The target is a CAP domain-containing protein from a Microthrixaceae bacterium, and the sequence here may be just one domain of it.

Target: MKTRAKTLLLVPVLAFLLAGCEGGEFARSIQLTNQYREAHGVHVVLNNATLQAKAQNWAEVLAAEGRLVHSNLAEGAGGGWHALGENLAMASSIDEAQQLFVNSPSHRRTLVSSRYNQVGVGVATRGGRYYVVQVFGG

Starting nanobody (VHH): QVQLVESGGGLVQVGGSLRLSCVVSGSISNLYLMGWYRQAPGKRREMVADISLFGSANYAGSVKGRFTISRDNAKKTSYLQMNNVKPEDTGVYYCRLLSYNSYWGQGTQVTVSS

The predicted pose of the binder on its target:
């Protein structure tokens, strides 16, 4: 009689859990942004896939470079925008990045501007630092 | 319209050297990040090296000190110099360009002898 124990069950569960974490960081940034906007009487911004792709690509450039440089804002944003804005941060967490935005007058003005109704967020990590890019459109 | 063409792959003996090239063609201006990724059979594609338009180069720990990435902006070309290759370096090597969009080449096979 064969009594072999199946040891493979744990490996699939761990792989699934790791795969489920990738999207949480940019979603957290949008959540915090909309909490701040609602607290200041401003309508929420909705995720836009084109702005998100632009923001993600730029976050990867910043992480590889190791410093903050604004993108060419219209590049990769798609057409039809009346206004575009960009916030950049380098921080130890998503929540810290958001606090840096809130504590900077210029970034804060972008966060609460009623000109925007859509956002894309990119997040990249290198060297223990988060590079967070928010691209707003209206 | 934008194409990335890898070249220089092939068979190499353990401890040997190989140089990969990636030429970018088409109408595209800012080549912000050029990189190399690889995929071994049954594994996920992993970053090997990248180099920014601003001059910063980054390497996976497994290749640091053995591989060198460089770029020639006038030729829109990146190079991966692979020295002291190991069996673990076997795989398909993909060129990547990151601009306002992400672009991938078709891949070039590198096989380290055994």
């Amino acid at each position: 009689m064969k009594t072999r124990a199946k040891t493979l069950l744990l490996v699939p569960v761990l792989a699934f859990l790791l795969a489920g974490c990738e999207g949480g960081e940019f979603a957290r940034s949008i959540q915090l942004t909309n909490q701040y906007r609602e607290a200041h009487g401003v309508h929420v911004v909705l995720n836009n896939a084109t702005l998100q792709a632009k923001a993600q690509n730029w976050a990867e450039v910043l992480a590889a470079e190791g410093r903050l440089v604004h993108s060419n804002l219209a590049e990769g944003a798609g057409g039809g925008w009346h206004a575009l804005g960009e916030n950049l941060a380098m921080a130890s967490s998503i929540d810290e990045a958001q606090q840096l935005f809130v504590n900077s007058p210029s970034h804060r003005r972008t966060l609460v501007s009623s000109r925007y109704n859509q956002v894309g967020v990119g997040v990249a990590t290198r060297g223990g630092r988060y590079y967070v890019v928010q691209v707003f459109g209206g | 319209q934008v194409q990335l063409v890898e070249s220089g792959g092939g068979l190499v003996q353990v401890g040997g050297s190989l140089r990969l090239s990636c030429v970018v063609s088409g109408s595209i201006s800012n080549l912000y990040l050029m990189g190399w990724y690889r995929q071994a059979p049954g594994k996920r594609r992993e970053m090997v090296a990248d180099i920014s338009l601003f001059g910063s180069a980054n390497y996976a720990g497994s290749v640091k000190g053995r591989f060198t990435i460089s770029r020639d902006n006038a030729k829109k070309t990146s190079y991966l110099q692979m020295n002291n290759v190991k069996p673990e370096d076997t795989g398909v090597y993909y060129c990547r360009l990151l601009s306002y969009n992400s672009y991938w080449g078709q891949g070039t096979q590198v096989t380290v002898s055994s």

The site centres on a target helix carrying N57, W58, E60, V61, A64 and E65, together with E75 and G76 in a loop and R126 on a strand. Numbering runs sequentially along each chain, not by an antibody scheme. Every structure and binding effect described here comes from prediction, not measurement. Each round mutates the incumbent, the best design so far.

Round 1 is D50S/L98F. Binder D50, in CDR2, forms a salt bridge with target R126, and L98, in CDR3, rests against target N57, E60 and V61. If these mutations are made, the binder is predicted to bind worse, so the starting design stays. S50 has no steady partner and F98 keeps only target E60. Binder L33 picks up target V61, but binder R96 loses its salt bridge to target E60. The lost charge pairs are a likely cost, though neither mutation is isolated.

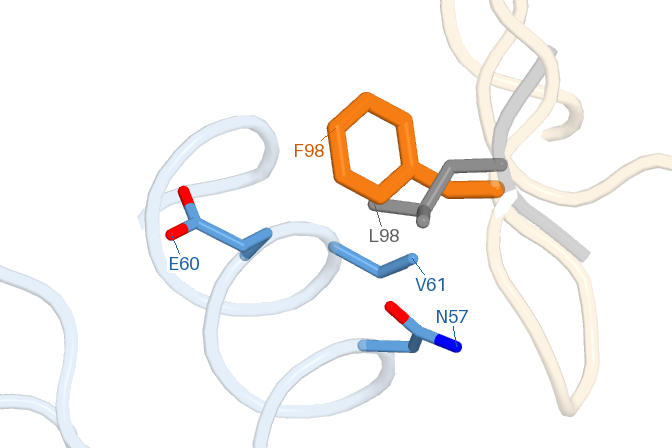
L98F beside target N57, E60 and V61, with the old side chain in gray, the new one in orange and target residues in blue. Only one of the repeated predictions is pictured each time, with dashes for its possible hydrogen bonds; the text counts only contacts that most of the models share.

Round 2 is S29R/Y100H. S29, in CDR1, grazes target E75. Y100, in CDR3, lies against target E75 and G76 and hydrogen-bonds through its backbone to target N57. On evaluation, this binder is expected to bind about as strongly as the incumbent, which is retained. H100 reproduces the tyrosine's contacts, while R29 finds nothing lasting. Position 100 apparently does not need tyrosine in particular.

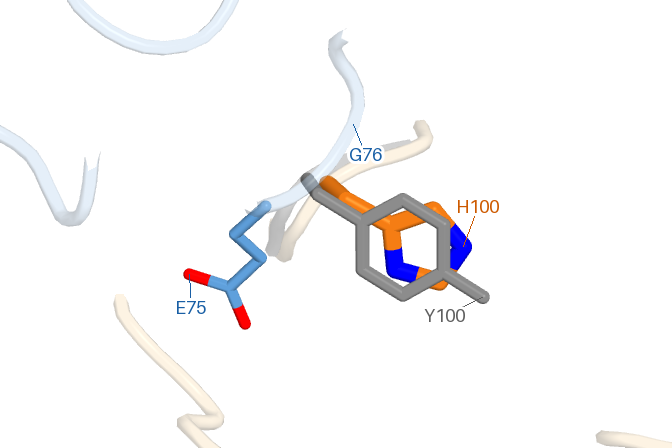
Y100H with target E75 and G76.

Round 3 is D50W/F54D/S56K/N101L. In CDR2, D50 pairs with target R126, F54 leans on target E65, and S56 hydrogen-bonds to that glutamate's side chain and backbone. N101, in CDR3, brushes target N57. Binding is computed for this variant, and the result is a large loss relative to the incumbent. No reliable pose emerges, so the new contacts are unknown. Removing a salt bridge and placing an aspartate beside target E65 are both plausible costs, but the blame cannot be divided.

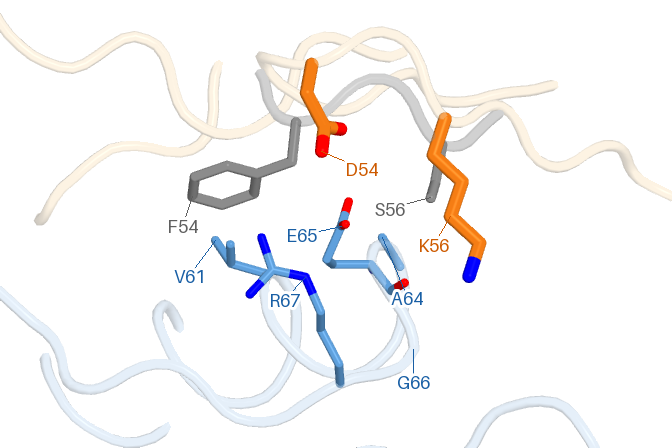
S56K and F54D, laid onto the earlier design's pose, near target A64, E65, G66 and R67.

Round 4 is Y32I/R96K. Y32, in CDR1, sits against target W58 and V61 and hydrogen-bonds to target E75. R96, in CDR3, pairs with target E60. According to the prediction, this variant binds far worse than the incumbent, and it cannot be placed with confidence. Isoleucine lacks the ring and hydroxyl, and lysine keeps the charge without arginine's reach or forked hydrogen bonding. Either change could matter.

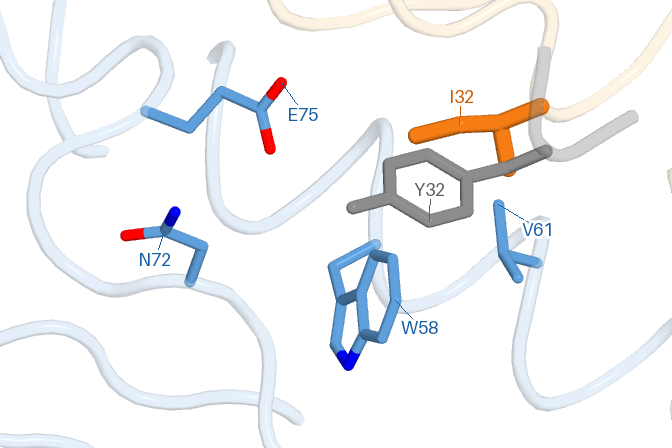
Y32I with target W58, V61, N72 and E75.

Round 5 is S52Y. The hydroxyl of S52, in CDR2, hydrogen-bonds to target E65. The variant probably binds far worse, going by the model, and is dropped. Its placement is uncertain, but here a single mutation is responsible. A tyrosine ring may simply not fit where serine approaches the helix so closely.

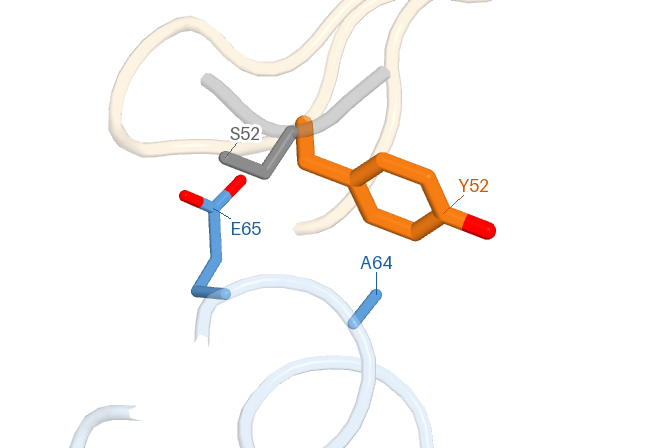
S52Y with target A64 and E65.

Round 6 is S52I, which swaps the same serine, hydrogen-bonded to target E65, for a branched hydrocarbon. Scored against the incumbent, its predicted binding is judged far worse. Again there is no dependable pose. Both replacements are bulkier than serine and neither puts a hydroxyl in the same place, so crowding, the missing bond or both could explain the two results.

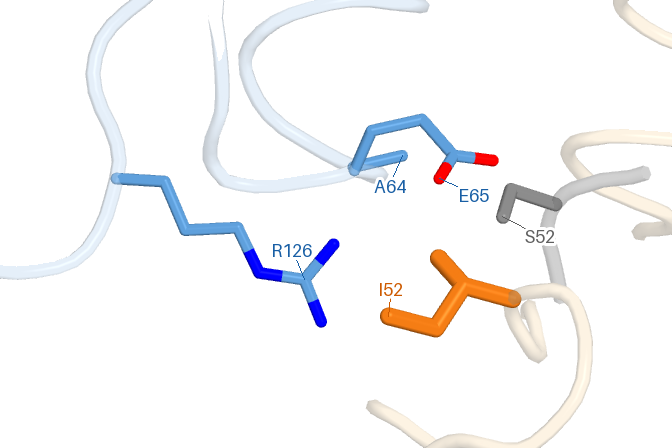
S52I with target A64, E65 and R126.

Round 7 is N30G/Y32F/F54P/R96A. In CDR1, N30 and Y32 hydrogen-bond to target E75, and Y32 also touches target W58 and V61. F54 rests on target E65, and R96 pairs with target E60. With these mutations, the binder is expected to bind far worse, and the model settles on no clear complex. The set strips polar partners from two target glutamates, and proline may also distort CDR2. No single cause can be picked out.

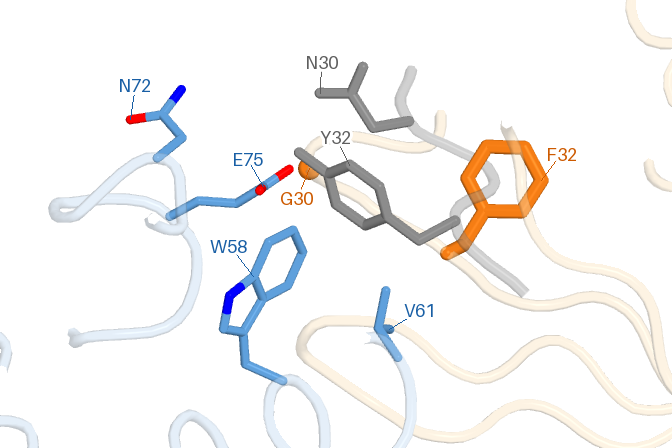
Y32F and N30G, laid onto the earlier design's pose, near target W58, V61, N72 and E75.

Round 8 is S56A/Y100G. S56 touches and hydrogen-bonds to target E65, while Y100 covers target E75 and G76 and bonds through its backbone to target N57. On evaluation, this binder is predicted to bind more strongly than the incumbent and replaces it. A56 only skims target A64, and G100 keeps the backbone bond. Binder Y32 lets go of target V61 and E75, which are taken up by binder L33 and S99, respectively. The mutated positions themselves lose contacts, so the gain is not obvious from them. Glycine may let CDR3 settle with S99 hydrogen-bonded to the glutamate, but A56 could contribute too.

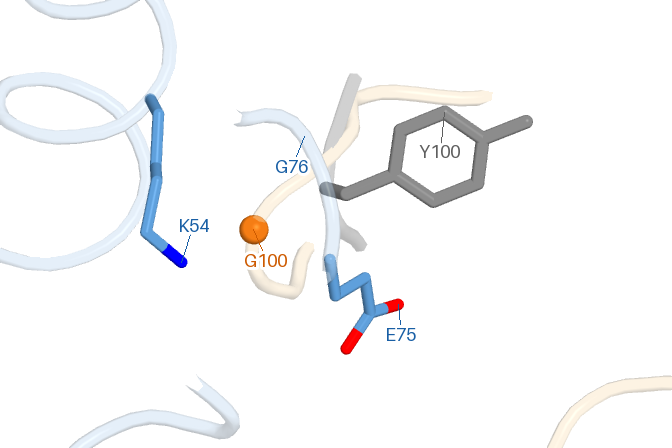
Y100G with target K54, E75 and G76.

Round 9 is L98V/S99Y, on the incumbent carrying S56A/Y100G. L98 contacts target N57, E60 and V61, and S99 hydrogen-bonds to target E75. When binding is modelled, the result is a loss relative to the incumbent. V98 no longer reaches target E60, while Y99 both bonds to and lies against target E75. Binder Y32 regains its earlier contacts, and target N57 gains a bond from binder R96 but loses the one from the G100 backbone. Thinner packing on the helix and a shifted CDR3 backbone may outweigh the additions.

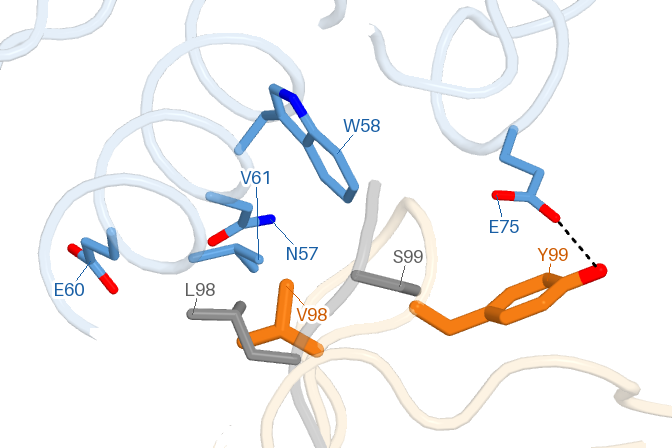
L98V and S99Y with target N57, W58, E60, V61 and E75.

Round 10 is F54L/G100Y. F54 leans on target E65, and G100 makes its backbone bond to target N57. The variant probably binds worse, as computed, and is set aside. L54 still touches target E65, and Y100 again covers target E75 and G76. Binder N30 and Y32 resume their starting contacts, while L33 and S99 give up those gained in round 8. This reversal suggests that glycine suits position 100 better than tyrosine, although F54L may share the cost.

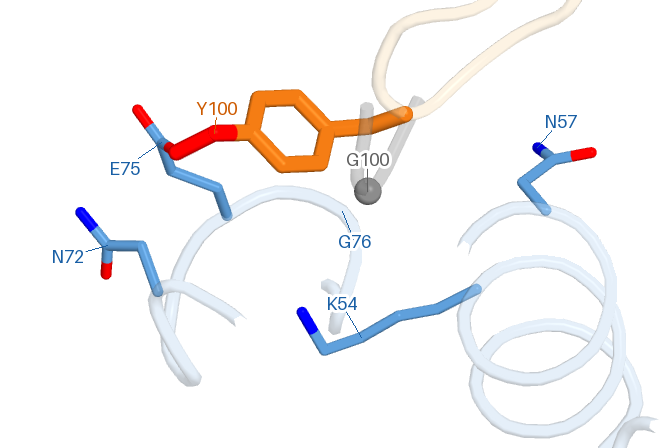
G100Y with target K54, N57, N72, E75 and G76.

Round 11 is L33Y/S52I/R96Y/G100T. L33, in CDR1, sits on target V61 and A64. Binder S52, R96 and G100 make polar contacts with target E65, E60 and N57, respectively. Compared with the incumbent, the variant's computed binding is judged far worse, and it has no trustworthy pose. S52I was already damaging alone and could be sufficient, so little is learned about the other mutations.

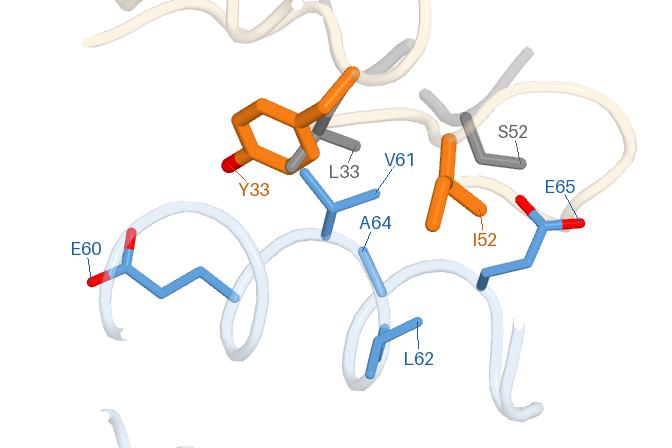
L33Y and S52I, laid onto the earlier design's pose, near target E60, V61, A64 and E65.

Round 12 is L98F alone. The leucine nestles among target N57, E60 and V61. According to the prediction, the variant binds far worse than the incumbent, with no well-defined complex. Read with round 9, this suggests a patch sized for leucine, where phenylalanine is too bulky and valine may be too short. L98F could therefore account for some of the loss in round 1.

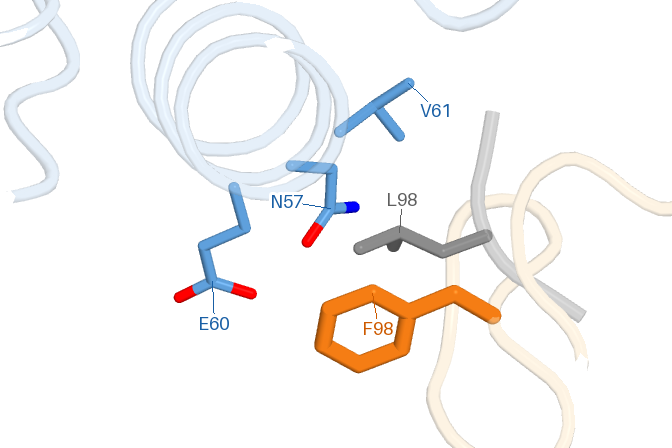
L98F with target N57, E60 and V61.

Round 13 is Y32F/L98F. In this incumbent Y32 touches target W58, and L98 still meets target N57, E60 and V61. If both become phenylalanine, the binder is predicted to bind far worse. Its position on the target is unresolved. Removing the hydroxyl of Y32 evidently does not rescue L98F, and its own effect remains unknown.

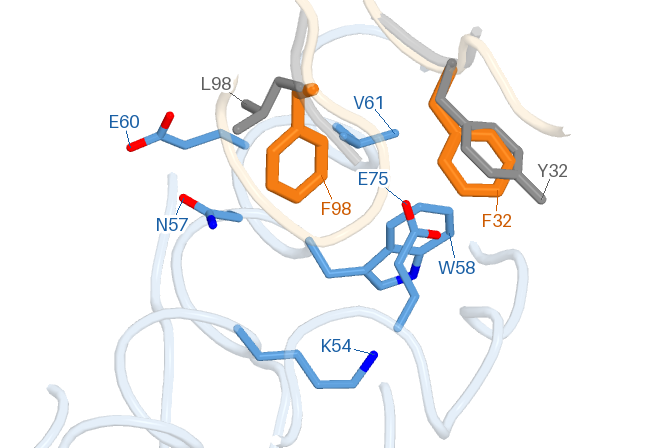
L98F and Y32F, laid onto the earlier design's pose, near target N57, W58, E60, V61 and E75.

Round 14 is S99Y alone, replacing the serine that hydrogen-bonds to target E75. Once evaluated, this binder is expected to bind far more weakly than the incumbent. No credible pose results, and the likely problem is a large ring in a space suited to serine. The loss was milder alongside L98V in round 9, perhaps because the smaller neighbour left some room.

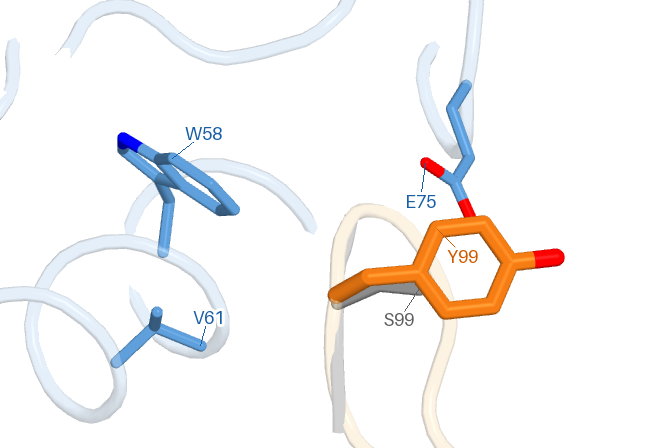
S99Y, laid onto the earlier design's pose, near target W58, V61 and E75.

Round 15 is N58H. Binder N58, in CDR2, bonded to the backbone of target A64 in the starting design, but now only grazes target A64 and R126. Modelling its binding gives a gain over the incumbent, so N58H is carried forward with S56A/Y100G. H58 presses against both target residues and hydrogen-bonds to R126. Binder Y32 regains target V61, S52 meets target A64, and the L53 backbone bonds to target E65. The imidazole offers a flat face and a hydrogen-bond acceptor, which plausibly suit the arginine and seat CDR2 more snugly.

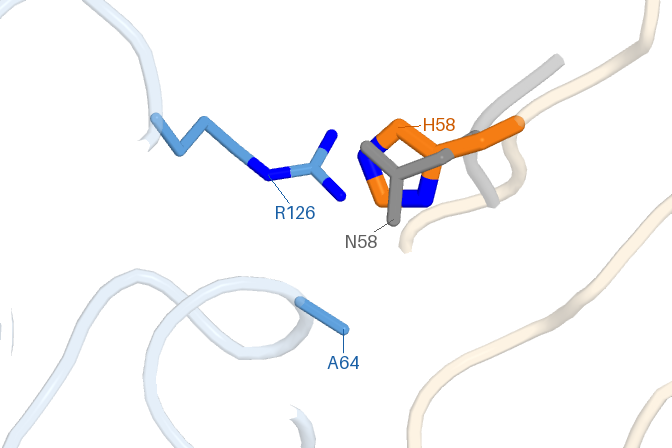
N58H with target A64 and R126.

Round 16 is S99F/G100N. S99 hydrogen-bonds to target E75, and the G100 backbone to target N57. The variant probably binds far worse, by prediction, and is not kept. F99 touches target E75 without bonding to it. N100 retains the backbone bond and adds packing and hydrogen bonds with target K54 and E75. Binder L31 takes over target W58 and V61 from Y32 and also reaches target E65, while H58 leaves target A64. The contacts alone do not explain so large a loss, but it fits the earlier results with an aromatic ring at position 99.

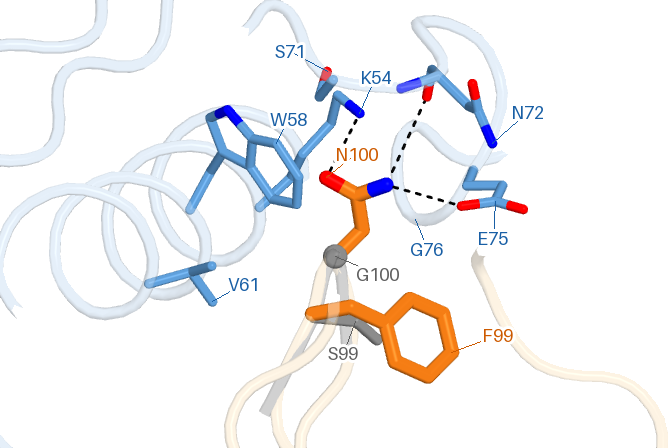
G100N and S99F, with the old binder laid onto the new pose, near target K54, W58, V61 and E75.

Round 17 is L31T/A56K/A57E/N101L. Binder L31, in CDR1, and A57, in CDR2, have no steady contacts. A56 skims target A64, and N101 brushes target N57, E75 and G76. According to the prediction, the variant binds far better than the incumbent and takes its place. T31 lies against target W58 and E65, K56 hydrogen-bonds to the backbone of target E65, and E57 has no regular partner. L101 covers target E75 and G76, and the G100 backbone gains a bond to target E75. Binder Y32 comes off target W58 and V61, and S52 loses its hydrogen bond.

Closer engagement of both the helix end and the target loop may explain the gain, but no one mutation can take the credit. K56 and L101 were also present in round 3, which shows that a losing combination does not condemn each of its members.

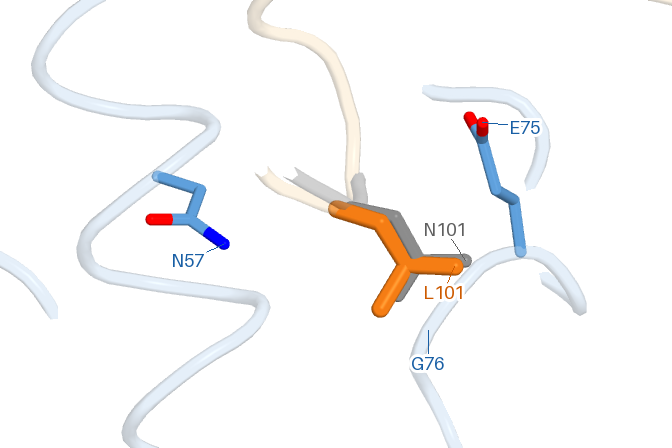
N101L with target N57, E75 and G76.

The best design overall is the round 17 variant. It carries L31T/S56K/A57E/N58H/Y100G/N101L relative to the start and is predicted to bind far better than that design, with a confidently modelled interface.

Final sequence: QVQLVESGGGLVQVGGSLRLSCVVSGSISNTYLMGWYRQAPGKRREMVADISLFGKEHYAGSVKGRFTISRDNAKKTSYLQMNNVKPEDTGVYYCRLLSGLSYWGQGTQVTVSS

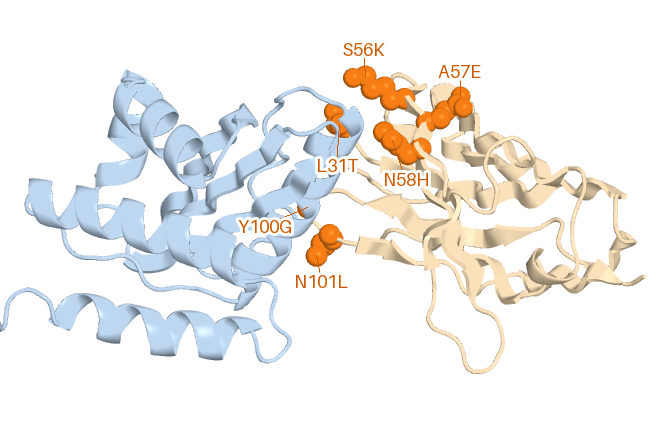
The whole final complex, with the target in pale blue, the binder in pale orange and the side chains that differ from the start as orange spheres.

The predictions favor a binder that packs closely on the target helix and answers the charges around it. Binder R96 pairs with target E60, and binder D50 with target R126. Every variant that changed either fared worse, though always with other mutations present. Histidine at binder position 58 adds packing and a hydrogen bond at target R126, and is the only gain traced to a single mutation. Leucine at binder 98 fits among target N57, E60 and V61, while binder L33 covers target A64 and T31 meets target W58 and E65.

At the end of the helix, the favored CDR2 has a small serine at 52, hydrogen bonds to target E65 from the L53 backbone and from K56, and F54 against target R67. In CDR3, the preferred run is S99, G100 and L101: a small hydroxyl for target E75, a backbone that bonds to target N57 and E75, and an aliphatic side chain over target E75 and G76. Binder Y103 also bonds to that glutamate.

The predictions disfavor bulky side chains at binder 52, phenylalanine at 98 and aromatic rings at 99. On this surface, a close fit appears to matter more than the extra contacts a larger side chain can make.